# Antibody Fv design against a Linum HMA domain-containing protein

Target, an HMA domain-containing protein from Linum: MTLQKRIVFKLHFNCEKSQSKALQIAAGTEGVNFVGLEGECKEYLVVVGDRVNPEKLTINLRKKLKMVELLSVDTEDSD

Starting Fv, numbered sequentially along each chain: VH: QVQLQQSDAELVKPGASVKISCKASGYTSPTLRIHWAKQKPEQGLEWIGYISINSGSTKYNEKFKGKATLTADKSSSTAYMQLNSLTSEDSAVYFCKRDYPIHWGQGTTLTVSS VL: DIQMTQSPASLSVSVGETVTITCRASENILRLLAWYQQKQGKSPQLLVYAASKLADGVPSRFSGSGSGTQYSLKINSLQSEDFGSYYCQHLYSGYTTFGGGTRLEIK

Predicted starting complex, target first:
Amino acid sequence: MTLQKRIVFKLHFNCEKSQSKALQIAAGTEGVNFVGLEGECKEYLVVVGDRVNPEKLTINLRKKLKMVELLSVDTEDSD
Amino acid sequence: QVQLQQSDAELVKPGASVKISCKASGYTSPTLRIHWAKQKPEQGLEWIGYISINSGSTKYNEKFKGKATLTADKSSSTAYMQLNSLTSEDSAVYFCKRDYPIHWGQGTTLTVSS
Amino acid sequence: DIQMTQSPASLSVSVGETVTITCRASENILRLLAWYQQKQGKSPQLLVYAASKLADGVPSRFSGSGSGTQYSLKINSLQSEDFGSYYCQHLYSGYTTFGGGTRLEIK
Repeated sequence: MTLQKRIVFKLHFNCEKSQSKALQIAAGTEGVNFVGLEGECKEYLVVVGDRVNPEKLTINLRKKLKMVELLSVDTEDSD
Repeated sequence: QVQLQQSDAELVKPGASVKISCKASGYTSPTLRIHWAKQKPEQGLEWIGYISINSGSTKYNEKFKGKATLTADKSSSTAYMQLNSLTSEDSAVYFCKRDYPIHWGQGTTLTVSS
Repeated sequence: DIQMTQSPASLSVSVGETVTITCRASENILRLLAWYQQKQGKSPQLLVYAASKLADGVPSRFSGSGSGTQYSLKINSLQSEDFGSYYCQHLYSGYTTFGGGTRLEIK
């Protein structure tokens, strides 16, 4: 049985280009099943996936985006 | 402005059940999770579990399985916690909290007395 | 499960002093740590998130630091309104747990 992780980031430099790039990087990450933008200004990137490495994803986001903050990582038990 | 509004204090008899509510307002999101915590007088915070408002998915601290049942009403962005088979050990303040942005409800005091 | 060890459990200090409260996690929590202040009879309020980011409206005399398994909350030039209880909480995986708390009292 594989546990999914729910990972939330805050995008401090939050424009349409940054939002689009964040979605591209997250959706292209191995194991990702869901990506979405949330918040009044779409400043929160939510990623749900199987065996997604939060540290590696943070690094990859920061390579292309400025001031990305990792806010939470939860393990989902959706048995 | 995000807000979490909890239901009013409850005074109940042992053996009864109670249902505490937590309404999220201001901003809400498709993946909103509401966490619940218990705090007995002069004691620390104890995590009970969470519910995802839109999906209904739950996770419980093993200690509270069978004691607490978490449900939600998606249309009103309201989470509920039902506590069953109440005893004096269940007398506490119960808080709800959202995971981002982090915000706490005002707390609901439960008093179980014979 | 990740265990959070918070110290000290209580501290008696005077206004104007500097206080440091620590939380140790049993494993790396990736700086996913929040600090809360709780006044008697009130709900907890967010002070710091992501280990070092101040919540809106929190005075600059508060600061958070740390990484890996070791985290600290520092209060410079303590004010009378800073007395109360403080808790850390990790926001990494599984059961999200709180530190045992620190009661900060007037000497």

All structures and binding outcomes here are computed predictions rather than measurements.

Round 1. VH Y27S replaces a CDR-H1 ring that lies against target E38, G39 and E40 and hydrogen-bonds to the G39 backbone. Once the change is made, the predicted interaction is about as strong as before, and the starting Fv remains the working design. Serine makes no lasting contact, which suggests that the ring's contacts add little.

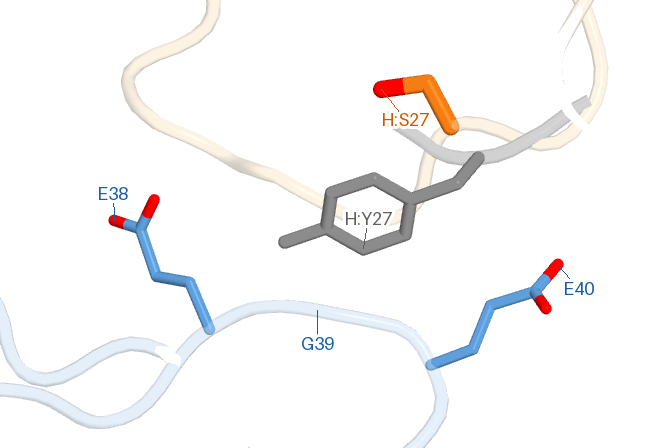
VH Y27S beside target E38, G39 and E40, with the old side chain gray, the new one orange and target residues blue. These views use one predicted model apiece and draw its polar contacts as dashes; the discussion ignores those that don't recur across predictions.

Round 2. VH T31N changes a CDR-H1 threonine that hydrogen-bonds to target R6 and E38 and rests against E38. The variant and the working design are predicted to bind about equally, so threonine stays. Asparagine still bonds to E38 and, through its backbone, to R6. This may be enough to offset looser packing of the loop around E38.

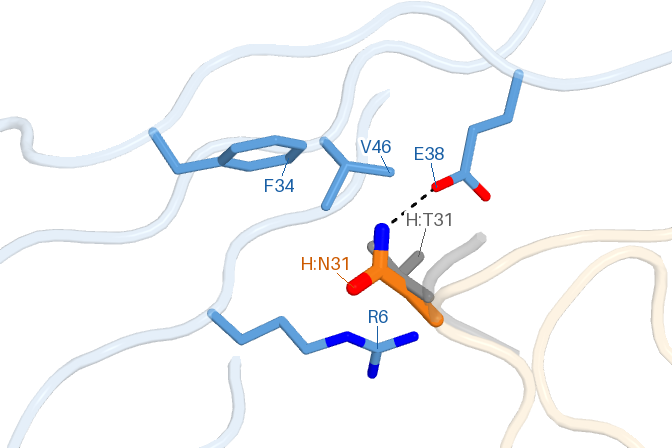
VH T31N with target R6, F34, E38 and V46.

Round 3. VL G94P alters a CDR-L3 glycine that only grazes target T75. With proline, the modelled hold on the target is essentially unchanged, and the change is not kept. Proline finds no stable partner. Neighboring VL S93 gains contact with target D74 and T75 while VL A50 loses target E69, possibly an even trade.

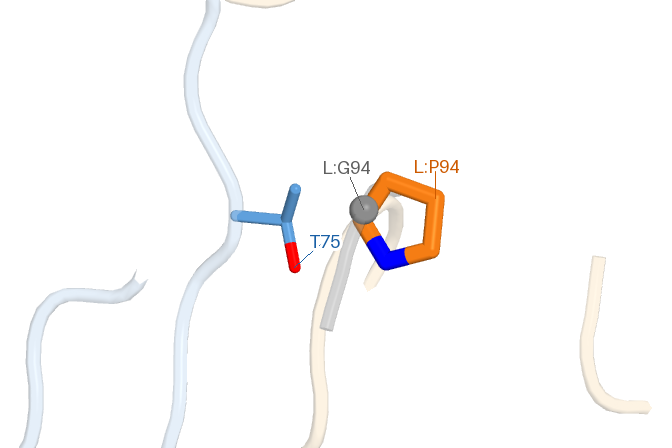
VL G94P near target T75.

Round 4. VL L30V shortens a CDR-L1 leucine lying against target E55 and L70, and VL G94E puts an acid near target T75. In predicted binding, the variant is impaired, so both are dropped. Valine keeps E55 but loses L70, while glutamate rests on T75. Either the lost hydrophobic contact or added negative charge near the target's acidic tail could be responsible.

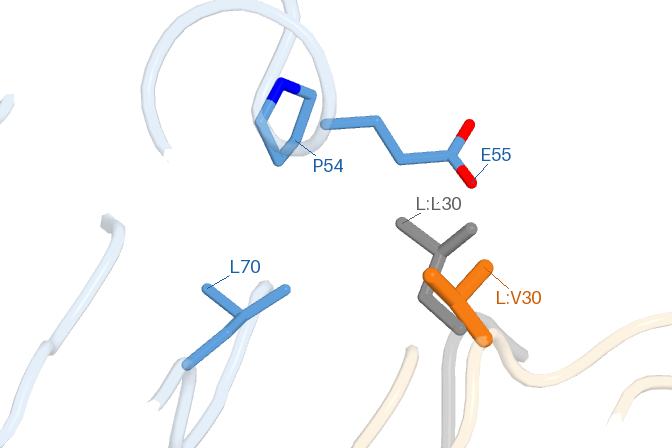
VL L30V with target P54, E55 and L70.

Round 5. VH Y100M replaces a CDR-H3 tyrosine that hydrogen-bonds to target R6 and E38 and packs against V8 and Y44. Once methionine is in place, the predicted interaction is strengthened, and this becomes the working design. The tyrosine's hydrogen bonds disappear, but methionine retains V8 and Y44 and reaches V46. A flexible nonpolar chain probably fits this hydrophobic patch of the target's sheet better than a rigid ring.

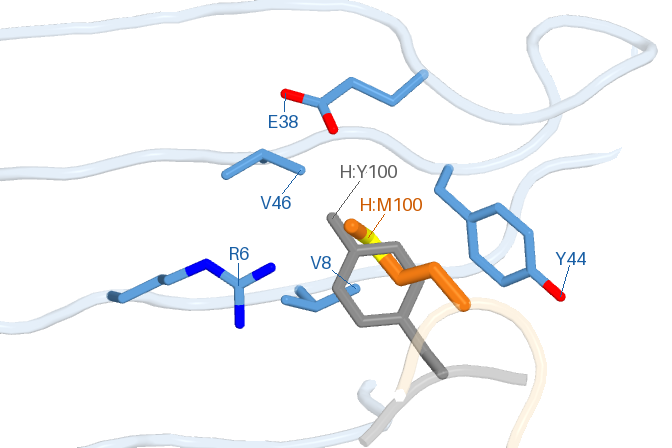
VH Y100M with target R6, V8, E38, Y44 and V46.

Round 6. VH T31S removes a methyl group from a residue that bonds to target R6 and E38 and now also touches F34. VH M100T changes the methionine covering target V8, Y44 and V46. Against the working design, the variant is predicted to bind much more weakly and is discarded. Serine retains hydrogen bonds to R6 and E38, but threonine at VH 100 reaches only Y44. Uncovering the hydrophobic patch is the likelier cost, although neither change is tested alone.

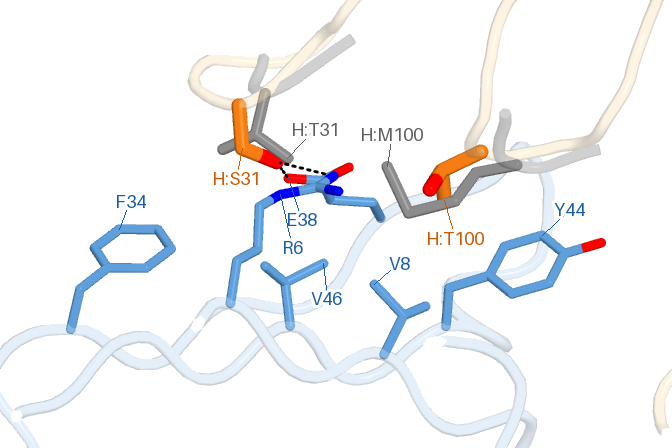
VH T31S and M100T with target R6, V8, F34, E38, Y44 and V46.

Round 7. VH T31S, beside target R6 and E38, is now paired with VL K53R, at a CDR-L2 lysine that forms a salt bridge with target E69. With these changes, the predicted hold tightens, and both enter the working design. Serine gives up packing on F34 and E38 but preserves the hydrogen bonds. Arginine loses the salt bridge, stays against E69 and hydrogen-bonds to target H12, perhaps thanks to its longer reach. The credit cannot be divided, but serine's presence here points further toward M100T as the problem in round 6.

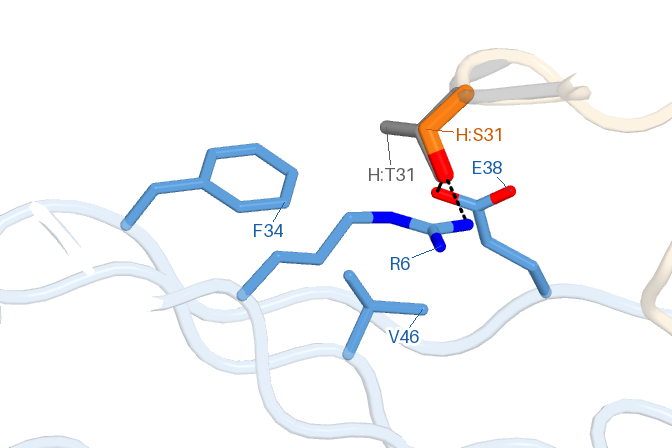
VH T31S with target R6, F34, E38 and V46.

Round 8. VH N54Y enlarges a CDR-H2 residue with no regular target contact, and VH M100I introduces branching over target V8, Y44 and V46. Predicted binding is impaired, and neither change is kept. Tyrosine also finds no partner, while isoleucine holds V8 and Y44 but misses V46. Shorter reach may matter, though an indirect effect of the tyrosine is also possible.

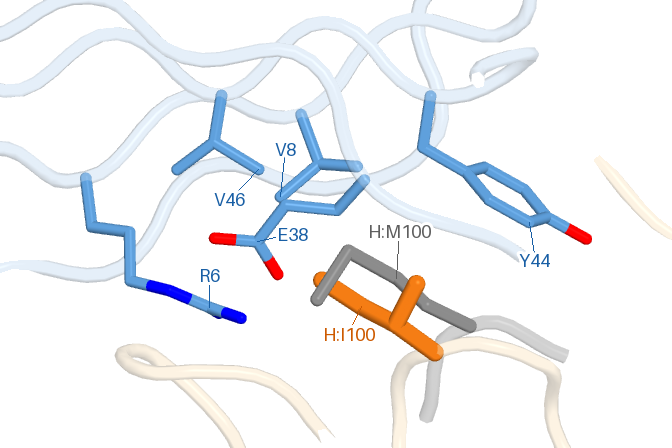
VH M100I with target R6, V8, E38, Y44 and V46.

Round 9. VL L32A trims a CDR-L1 leucine lying along the target strand from L70 to V73. VL L91F enlarges a CDR-L3 residue that touches target S72 and pairs backbone to backbone with V73. Once both are made, the computed interaction is strengthened, giving a new working design. Alanine only brushes the strand, and phenylalanine keeps its predecessor's contacts. Elsewhere, VH K59 gains a salt bridge to target D74, and VL Y49 and R53 settle against target H12. Redistributing bulk may let the Fv seat better, but neither change is isolated.

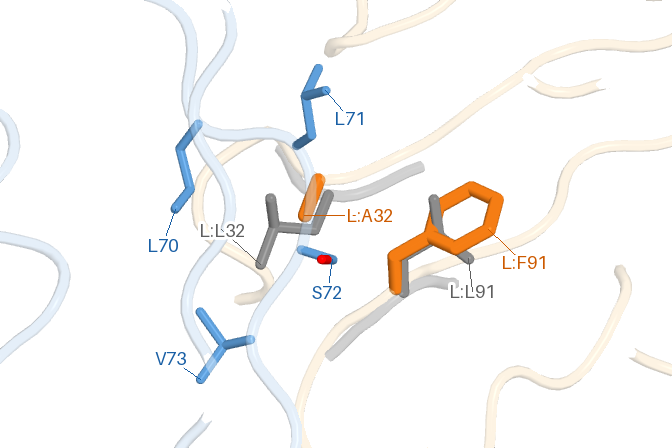
VL L32A and L91F with target L70, L71, S72 and V73.

Round 10. VL G94K adds a positive charge where glycine now skims target V73 and D74. The variant is expected to bind about as well as the working design, which keeps glycine. Lysine forms a salt bridge with target D77, and VL S93 gains a backbone bond to target T75. An exposed charge pair near the target's chain end may be worth little.

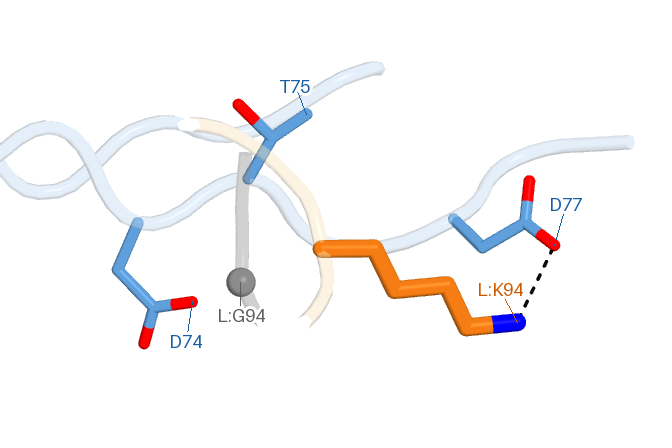
VL G94K with target D74, T75 and D77.

Round 11. VH P30T replaces a CDR-H1 proline resting on target E38, and VL A32L restores leucine where alanine lightly touches target L70 to S72. With this pair, the modelled hold loosens, and both are dropped. Leucine regains its strand contacts, but threonine hardly reaches E38, and VH S31 loses some of its bonding to target R6 and E38. Proline may help shape CDR-H1, or leucine may crowd VL F91.

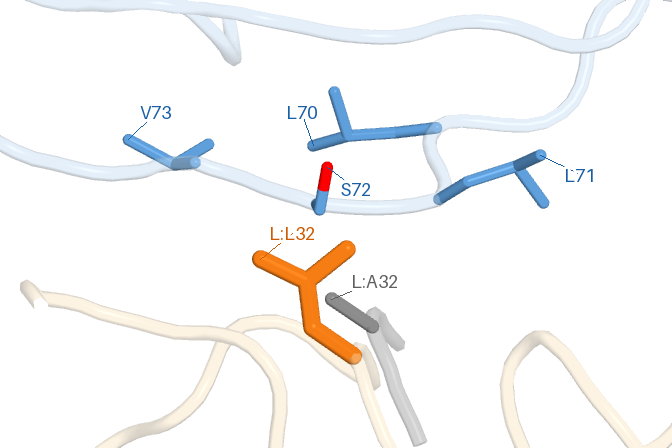
VL A32L with target L70, L71, S72 and V73.

Round 12. VH D99E lengthens the CDR-H3 acid paired with target R6, while VH M100I changes the methionine now touching target V8 and Y44. Predicted binding is roughly unchanged, so the working design stands. Glutamate preserves the salt bridge, and isoleucine contacts only Y44. Isoleucine is thus tolerated in this setting, which cautions against blaming it alone for round 8.

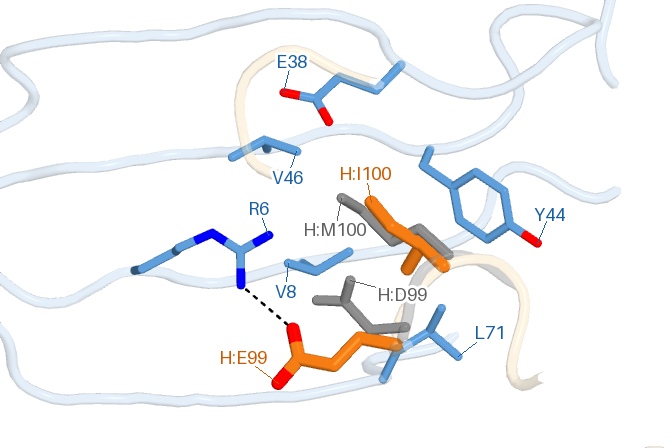
VH D99E and M100I with target R6, V8, E38, Y44, V46 and L71.

Round 13. VH Y50L replaces a CDR-H2 tyrosine that packs against and hydrogen-bonds to target D74. VL Y92S removes a CDR-L3 ring resting on target V73. Once these are made, the predicted interaction is undermined, and both tyrosines stay. Leucine loses contact, serine scarcely meets V73, and the bridge from VH K59 to target D74 disappears. Either ring could be important for securing this end of the strand.

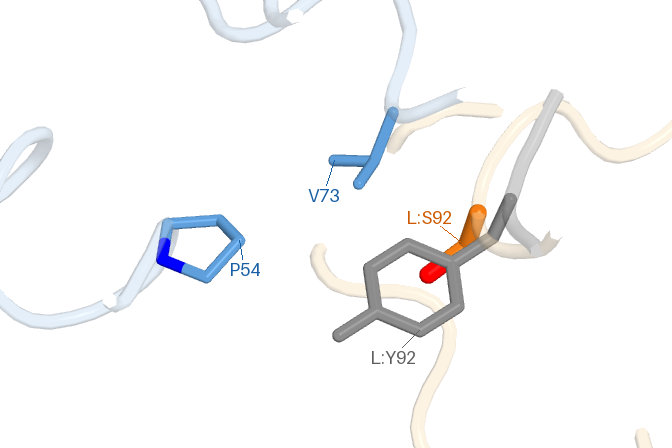
VL Y92S with target P54 and V73.

Round 14. VH D99R reverses the charge paired with target R6, and VH P101R replaces a CDR-H3 proline that grazes target Y44. The variant is predicted to bind far more weakly than the working design and is set aside. No reliable pose emerges, so its contacts are unknown. Repulsion from R6 is plausible, as are crowding and a change in loop shape.

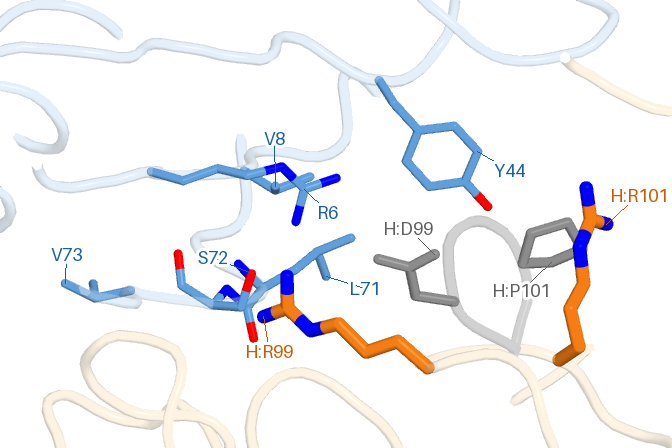
VH D99R and P101R laid onto the working design's pose, with target R6, V8, Y44, L71, S72 and V73.

Round 15. VH S31V removes the hydroxyl from a residue that hydrogen-bonds to target R6 and E38. VL F91I replaces the ring beside target S72 and V73. With these changes, the predicted hold loosens sharply, and neither is kept. Valine touches E38 but retains only the backbone bond to R6. Isoleucine preserves the local contacts, though the bridge from VH K59 to target D74 is lost. Placing a nonpolar group between charged residues is a likely cost, but F91I may contribute.

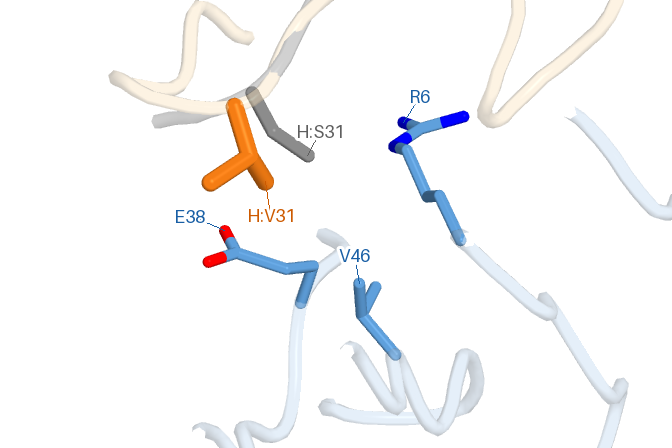
VH S31V with target R6, E38 and V46.

The best design overall is that of round 9, carrying VH T31S and Y100M with VL L32A, K53R and L91F. It is predicted to bind far better than the start, with a confidently modelled interface.

Final sequence: VH: QVQLQQSDAELVKPGASVKISCKASGYTSPSLRIHWAKQKPEQGLEWIGYISINSGSTKYNEKFKGKATLTADKSSSTAYMQLNSLTSEDSAVYFCKRDMPIHWGQGTTLTVSS VL: DIQMTQSPASLSVSVGETVTITCRASENILRALAWYQQKQGKSPQLLVYAASRLADGVPSRFSGSGSGTQYSLKINSLQSEDFGSYYCQHFYSGYTTFGGGTRLEIK

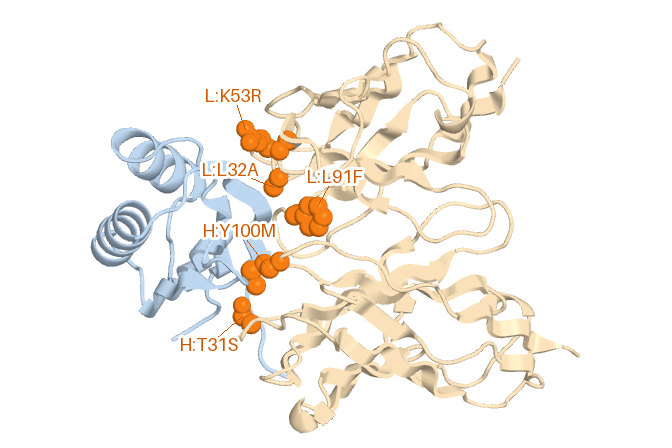
The final complex, with the target pale blue, the binder pale orange and side chains that differ from the start as orange spheres.

The predictions favor a binder that meets target R6 and E38 with a small hydrogen-bonding residue at VH 31, supported by proline at VH 30 and an acid at VH 99. Over target V8 and Y44, they favor a flexible hydrophobic side chain at VH 100, with methionine the best tried.

Along the target's L70 to D74 strand, the favored arrangement pairs the backbones of VL 91 and 93 with V73. It combines a small VL 32 with aromatic VL 91 and 92, and keeps leucine at VL 30 against L70. VH Y50 and K59 engage target D74, while VL Y49 and R53 lie against target H12.

The ring at VH 27 appears dispensable, and proline or lysine at VL 94 brings no predicted gain. The patterns to avoid, each seen only alongside another change, are a nonpolar VH 31, a short polar VH 100, arginines at VH 99 and 101, and loss of the tyrosines facing target V73 and D74.